# Nanobody design review: bacterial S-adenosyl-L-methionine hydroxide adenosyltransferase

Target sequence: MKQNNIITLTTDFGLSDPFVGIMKGVMFGINPSIKFIDISHLIEPQNIMQAYYTLKYSYKYFPSGTIHMAVVDPGVGSERRPILIESKDYFFIGPDNGIFSFIFENEPSANVIELTEKKFFLPSLSQTFHGRDIFASVAGWLSSDVKPYEFGIPINNPVILKTPEPDMGKEKISGEVIHIDRFGNLITNISETQFHSFVSERNGKAKIKIKNLTIPSLCKSYSEANRLKPSSIFNSWGLLEIFIKNGDASKKLKTKKGNRVIIAMSAKQ

Starting nanobody, numbered sequentially along the chain: DVQLQESGGGLVQAGGSLRLSCAASGSLSDLEQVGWWRQAPGKEREFVARITLSGSISLADSVKGRFTISIDSAENTLALQMNRLKPEDTAVYYCFAYRSGAYWGQGTQVTVSS

All structures and binding outcomes here were predicted by computation, and none was measured.

## 1. Leu53Met, Ser54His, Tyr98Met

The modelled interface deteriorated sharply with these swaps, leaving the starting nanobody as the reference. In its CDR2, Leu53 had rested on target Tyr149 and Ser54 had hydrogen-bonded to target Glu150. In CDR3, Tyr98 had hydrogen-bonded to target Asn111 and lain against Pro154, a dual role that methionine suits poorly. The variant could not be placed reliably, so its contacts were unknown.

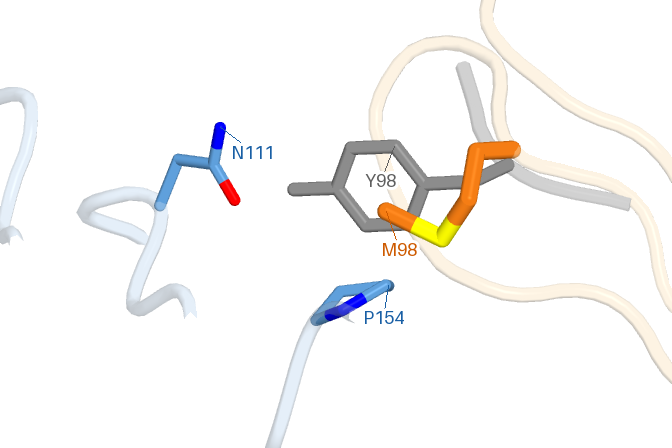
Tyr98Met overlaid on the reference pose near target Asn111 and Pro154, with the old side chain gray, the new one orange and target residues blue. Here and below, any dashes link polar atoms that lie close in one sampled model; the description keeps to bonds found in a majority of the models.

## 2. Arg50Gly, Ser54Ala, Tyr98Leu

This variant was expected to be a much weaker binder. The binder's Arg50, in CDR2, had formed a salt bridge with target Glu117 and hydrogen bonds to the target backbone at Tyr149, Glu150 and Gly152. Glycine removed that side chain, while the other swaps removed hydrogen-bonding hydroxyls. Any of these losses might explain why no dependable pose emerged.

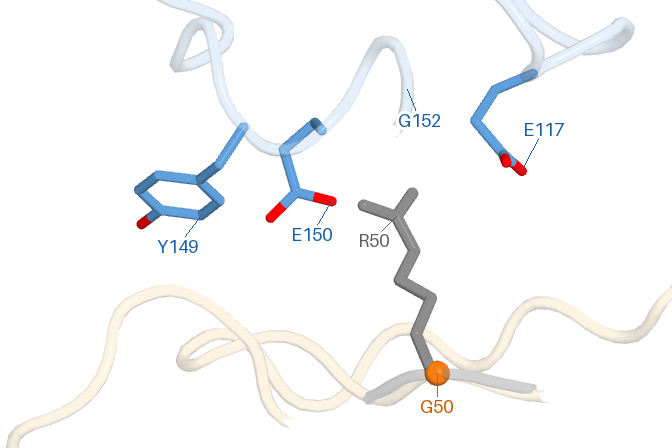
Arg50Gly overlaid on the reference pose beside target Glu117, Tyr149, Glu150 and Gly152.

## 3. Glu32Leu, Ser54Glu, Ser56Leu, Tyr98Arg

Predicted binding again fell steeply, and the pose was uncertain. In the reference, CDR1's Glu32 had leaned on target Tyr149, and CDR2's Ser56 had hydrogen-bonded to target Lys119. Leucine could not supply that bond, the Tyr98 ring was gone, and the new Glu54 may have repelled target Glu150.

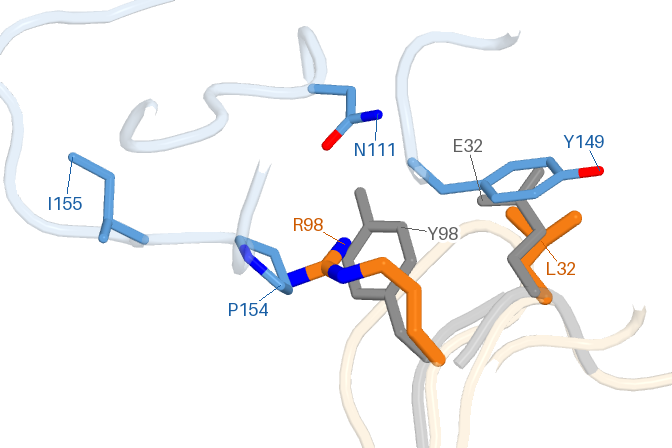
Tyr98Arg and Glu32Leu on the reference pose, with target Asn111, Tyr149, Pro154 and Ile155.

## 4. Ser54Ala, Phe96Leu, Tyr98Ser

A far weaker binder was predicted, with no settled placement. The CDR3 rings of Phe96 and Tyr98 had both covered target Pro154. Shrinking them plausibly exposed the proline, although the binder also gave up Ser54's bond to target Glu150.

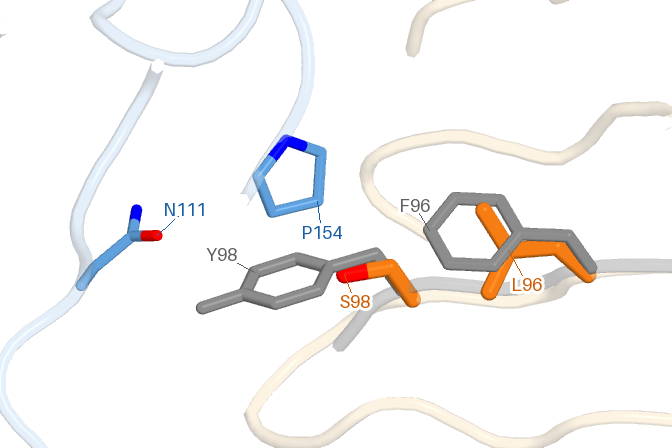
Tyr98Ser and Phe96Leu on the reference pose near target Asn111 and Pro154.

## 5. Gln33Leu, Arg50Leu, Ser56His

Together these swaps made the modelled interface deteriorate severely. Like Arg50, the binder's Gln33 in CDR1 had hydrogen-bonded to the backbone of target Tyr149 and Gly152. Leucine side chains cannot satisfy backbone polar groups, a likely cost, though there was no trustworthy pose to check.

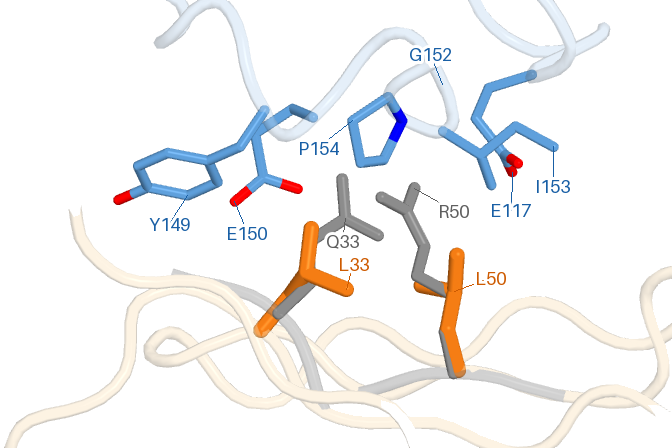
Arg50Leu and Gln33Leu on the reference pose around target Glu117, Tyr149, Glu150 and Gly152.

## 6. Arg50Met, Thr52Phe, Ser56Tyr

This CDR2 variant was expected to bind much more weakly, and its position was unresolved. The binder's Thr52 had nestled against target Tyr149 and Glu150, hydrogen-bonding to the latter. Phenylalanine offered bulk without a hydroxyl, and Met50 lacked the charge to pair with target Glu117.

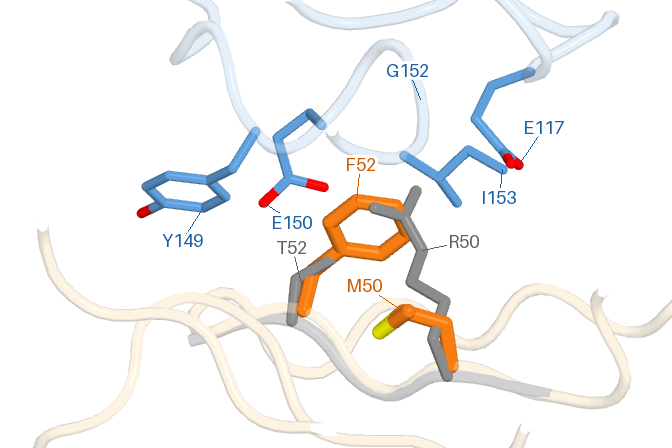
Arg50Met and Thr52Phe superimposed on the reference pose by target Glu117, Tyr149 and Glu150.

## 7. Thr52Trp, Ser58Met, Phe96Tyr

The modelled interface deteriorated greatly, leaving no credible pose. The binder lost the hydroxyls through which Thr52 had bonded to target Glu150 and Ser58, also in CDR2, to target Glu117. Tryptophan may have crowded the site too, but no swap's effect was isolated.

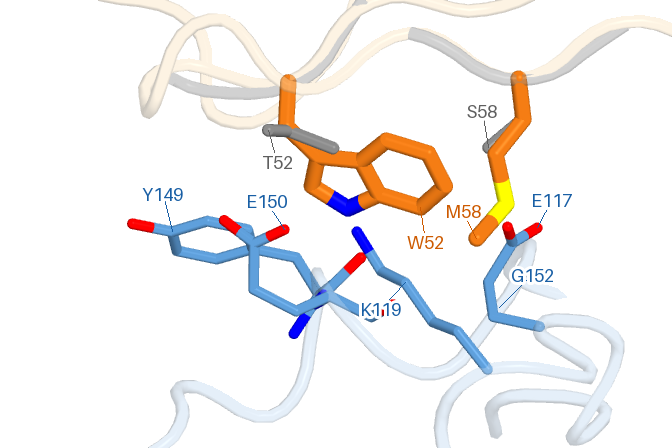
Thr52Trp and Ser58Met on the reference pose, with target Glu117, Lys119, Tyr149 and Glu150.

## 8. Leu53Glu, Ser54Asn, Ser56Arg

Much weaker binding was predicted here too. Without a reliable placement, charge repulsion was only a possibility: the binder's Arg56 replaced a partner of target Lys119, and Glu53 added an acid near the helix carrying target Glu150.

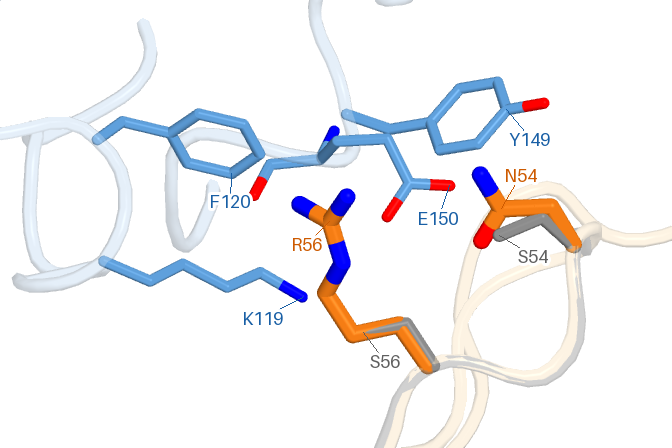
Ser56Arg and Ser54Asn overlaid on the reference pose near target Lys119, Phe120, Tyr149 and Glu150.

## 9. Ser54Leu, Ser56Thr, Gly101Lys, Ala102Phe

The modelled interface improved greatly, and all four swaps entered the new reference. The binder's Leu54 traded serine's hydrogen bond for packing against target Tyr149 and Glu150. Thr56 bonded to target Glu150 instead of Lys119, apparently taking over the vacated role.

In CDR3, Phe102 lay across target Pro154, Ile155 and Asn156, where alanine had made no lasting contact, while position 101 stayed unengaged. The binder's Gln33 gained packing on target Tyr149 and Pro154, and Arg50 lost its packing on target Glu117 but kept the salt bridge. Broader nonpolar contact probably helped, though no single swap could be credited.

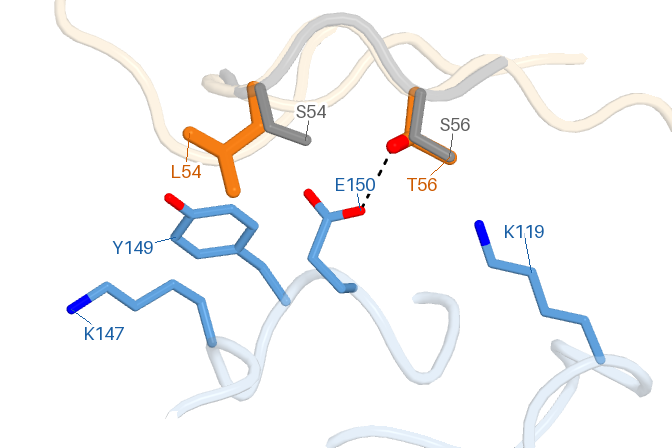
Ser54Leu and Ser56Thr beside target Lys119, Lys147, Tyr149 and Glu150.

## 10. Glu32Leu, Gln33Met, Ser58Glu, Tyr98Lys

Against the new reference, this was expected to be a far weaker binder, and no convincing pose was found. It gave up Gln33's bonds to the target backbone and Tyr98's ring on target Pro154. The binder's Glu58 may also have repelled target Glu117.

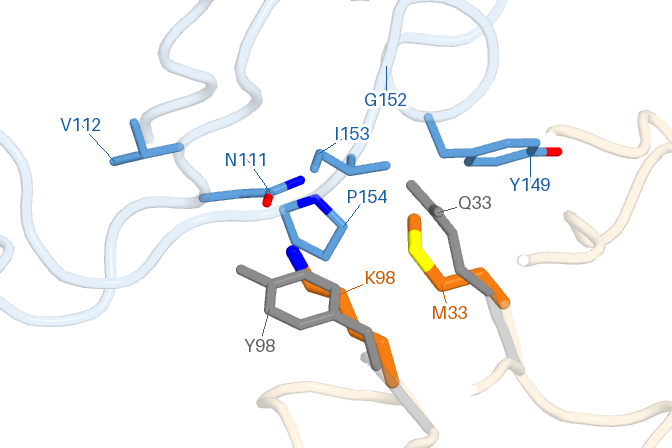
Tyr98Lys and Gln33Met on the reference pose near target Asn111, Tyr149, Gly152 and Pro154.

## 11. Glu32Trp, Phe96Leu, Ser100Arg

A stronger binder was predicted, and these swaps were carried forward. The binder's Trp32 kept the contact with target Tyr149 and also reached Asn111, plausibly because its broad ring could span the gap. In CDR3, Arg100 brushed target Glu86, Ser109, Ala110 and Asn111, where serine had grazed only Ser109. Leu96 only skimmed target Pro154, as Phe96 had by this stage, and Gln33 stopped packing there. Trp32 seemed the likeliest contributor but was not tested alone.

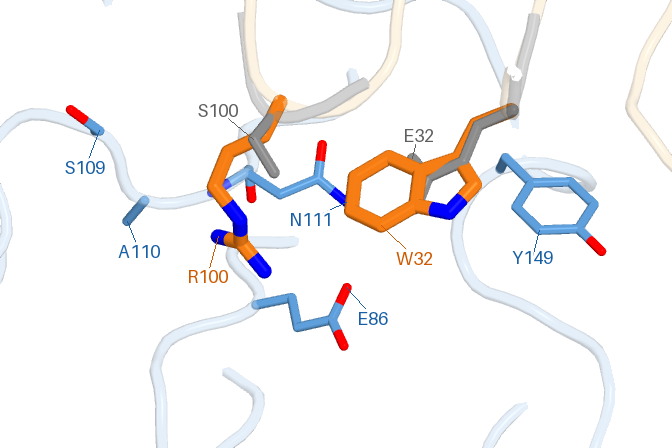
Glu32Trp and Ser100Arg with target Glu86, Ser109, Ala110, Asn111 and Tyr149.

## 12. Leu31Met, Leu53Lys, Arg99Lys

The modelled interface improved again, making this variant the reference. The binder's Lys53 lay against target Tyr149 as leucine had, presumably through its hydrocarbon stem. Positions 31 in CDR1 and 99 in CDR3 had no persistent target contact before or after. The contacts did not explain the gain.

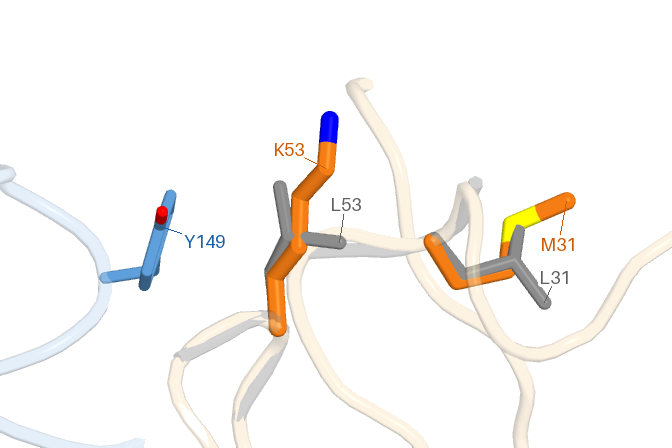
Leu53Lys and Leu31Met shown with target Tyr149.

## 13. Gln33Met, Arg50Lys, Leu54Ala

This combination was expected to be a weaker binder and was not kept. Its Met33 packed against target Tyr149 and Pro154 but lacked glutamine's backbone bonds. Lys50 retained the salt bridge to target Glu117 and the bond to Gly152, yet lost the bond to Tyr149's backbone. Ala54 scarcely reached target Tyr149 and Glu150. Keeping the charge pair therefore seemed insufficient to offset the lost hydrogen bonds and packing.

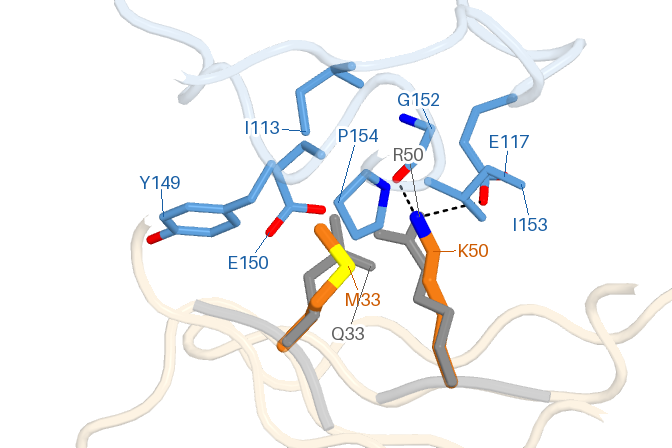
Gln33Met and Arg50Lys near target Glu117, Tyr149, Gly152 and Pro154.

## 14. Thr52Asn, Leu54Asn, Leu96Gly

A large deterioration of the modelled interface followed, so the reference stood. The binder's Thr52 and Leu54 had both fitted against target Tyr149 and Glu150, and asparagines probably suited that surface less well. Leu96 had made little contact, so glycine may instead have loosened CDR3. The pose was too uncertain to confirm either idea.

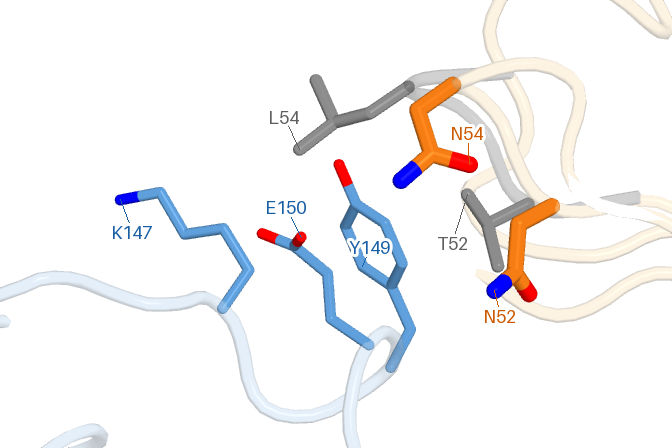
Thr52Asn and Leu54Asn with target Lys147, Tyr149 and Glu150.

## 15. Leu54Phe, Thr56Lys, Phe102Leu

Predicted binding was much weaker, and the swaps were dropped. The binder's Phe54 kept contact with target Tyr149 but not Glu150. Lys56 lost the hydrogen bond to target Glu150 and brought its positive charge close to target Lys119, probably unfavorably. Leu102 reached target Pro154 and Asn156 but missed Ile155. Binder residues Trp32, Gln33 and Trp37 also lost packing on target Asn111, Tyr149 and Pro154, respectively, suggesting a wider disturbance.

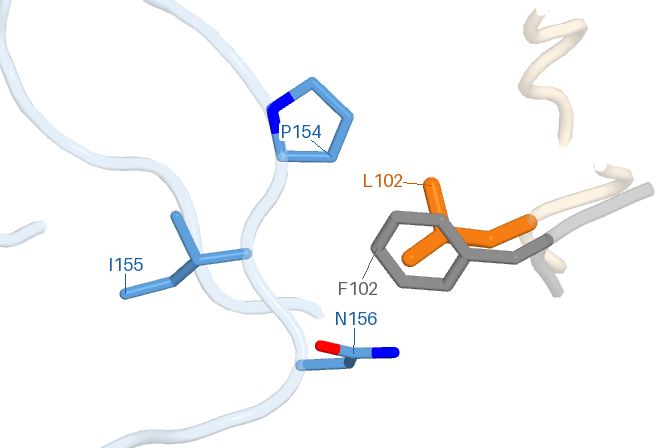
Phe102Leu beside target Pro154, Ile155 and Asn156.

## The final design and what the target wanted

The best design came from round 12. It had a confidently modelled interface and was expected to be a far stronger binder than the start. It carried Leu31Met, Glu32Trp, Leu53Lys, Ser54Leu, Ser56Thr, Phe96Leu, Arg99Lys, Ser100Arg, Gly101Lys and Ala102Phe.

Final sequence: DVQLQESGGGLVQAGGSLRLSCAASGSLSDMWQVGWWRQAPGKEREFVARITKLGTISLADSVKGRFTISIDSAENTLALQMNRLKPEDTAVYYCLAYKRKFYWGQGTQVTVSS

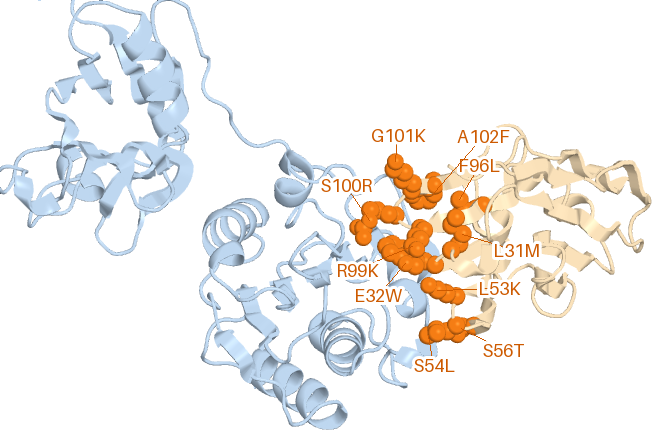
The whole final complex, with the target pale blue, the binder pale orange and side chains that differ from the start as orange spheres.

The predictions favored a preserved polar core on the binder: Arg50 paired with target Glu117, and both Arg50 and Gln33 bonded to the target backbone at Tyr149 and Gly152. Small hydroxyl side chains completed it, with Thr52 and Thr56 serving target Glu150 and Ser58 serving target Glu117.

Around that core they favored broad packing. The binder's Trp32, Leu54 and a long side chain at 53 surrounded target Tyr149. Aromatic Tyr98 and Phe102 covered target Pro154, with Tyr98 also bonding to target Asn111, while framework Trp37 and Phe47 met target Ile153.

The predictions disfavored every variant that replaced binder Gln33, Arg50, Thr52, Ser58 or Tyr98, or put a bulky or positive side chain at 56, near target Lys119. Because swaps always came in groups, these preferences were inferred from combinations.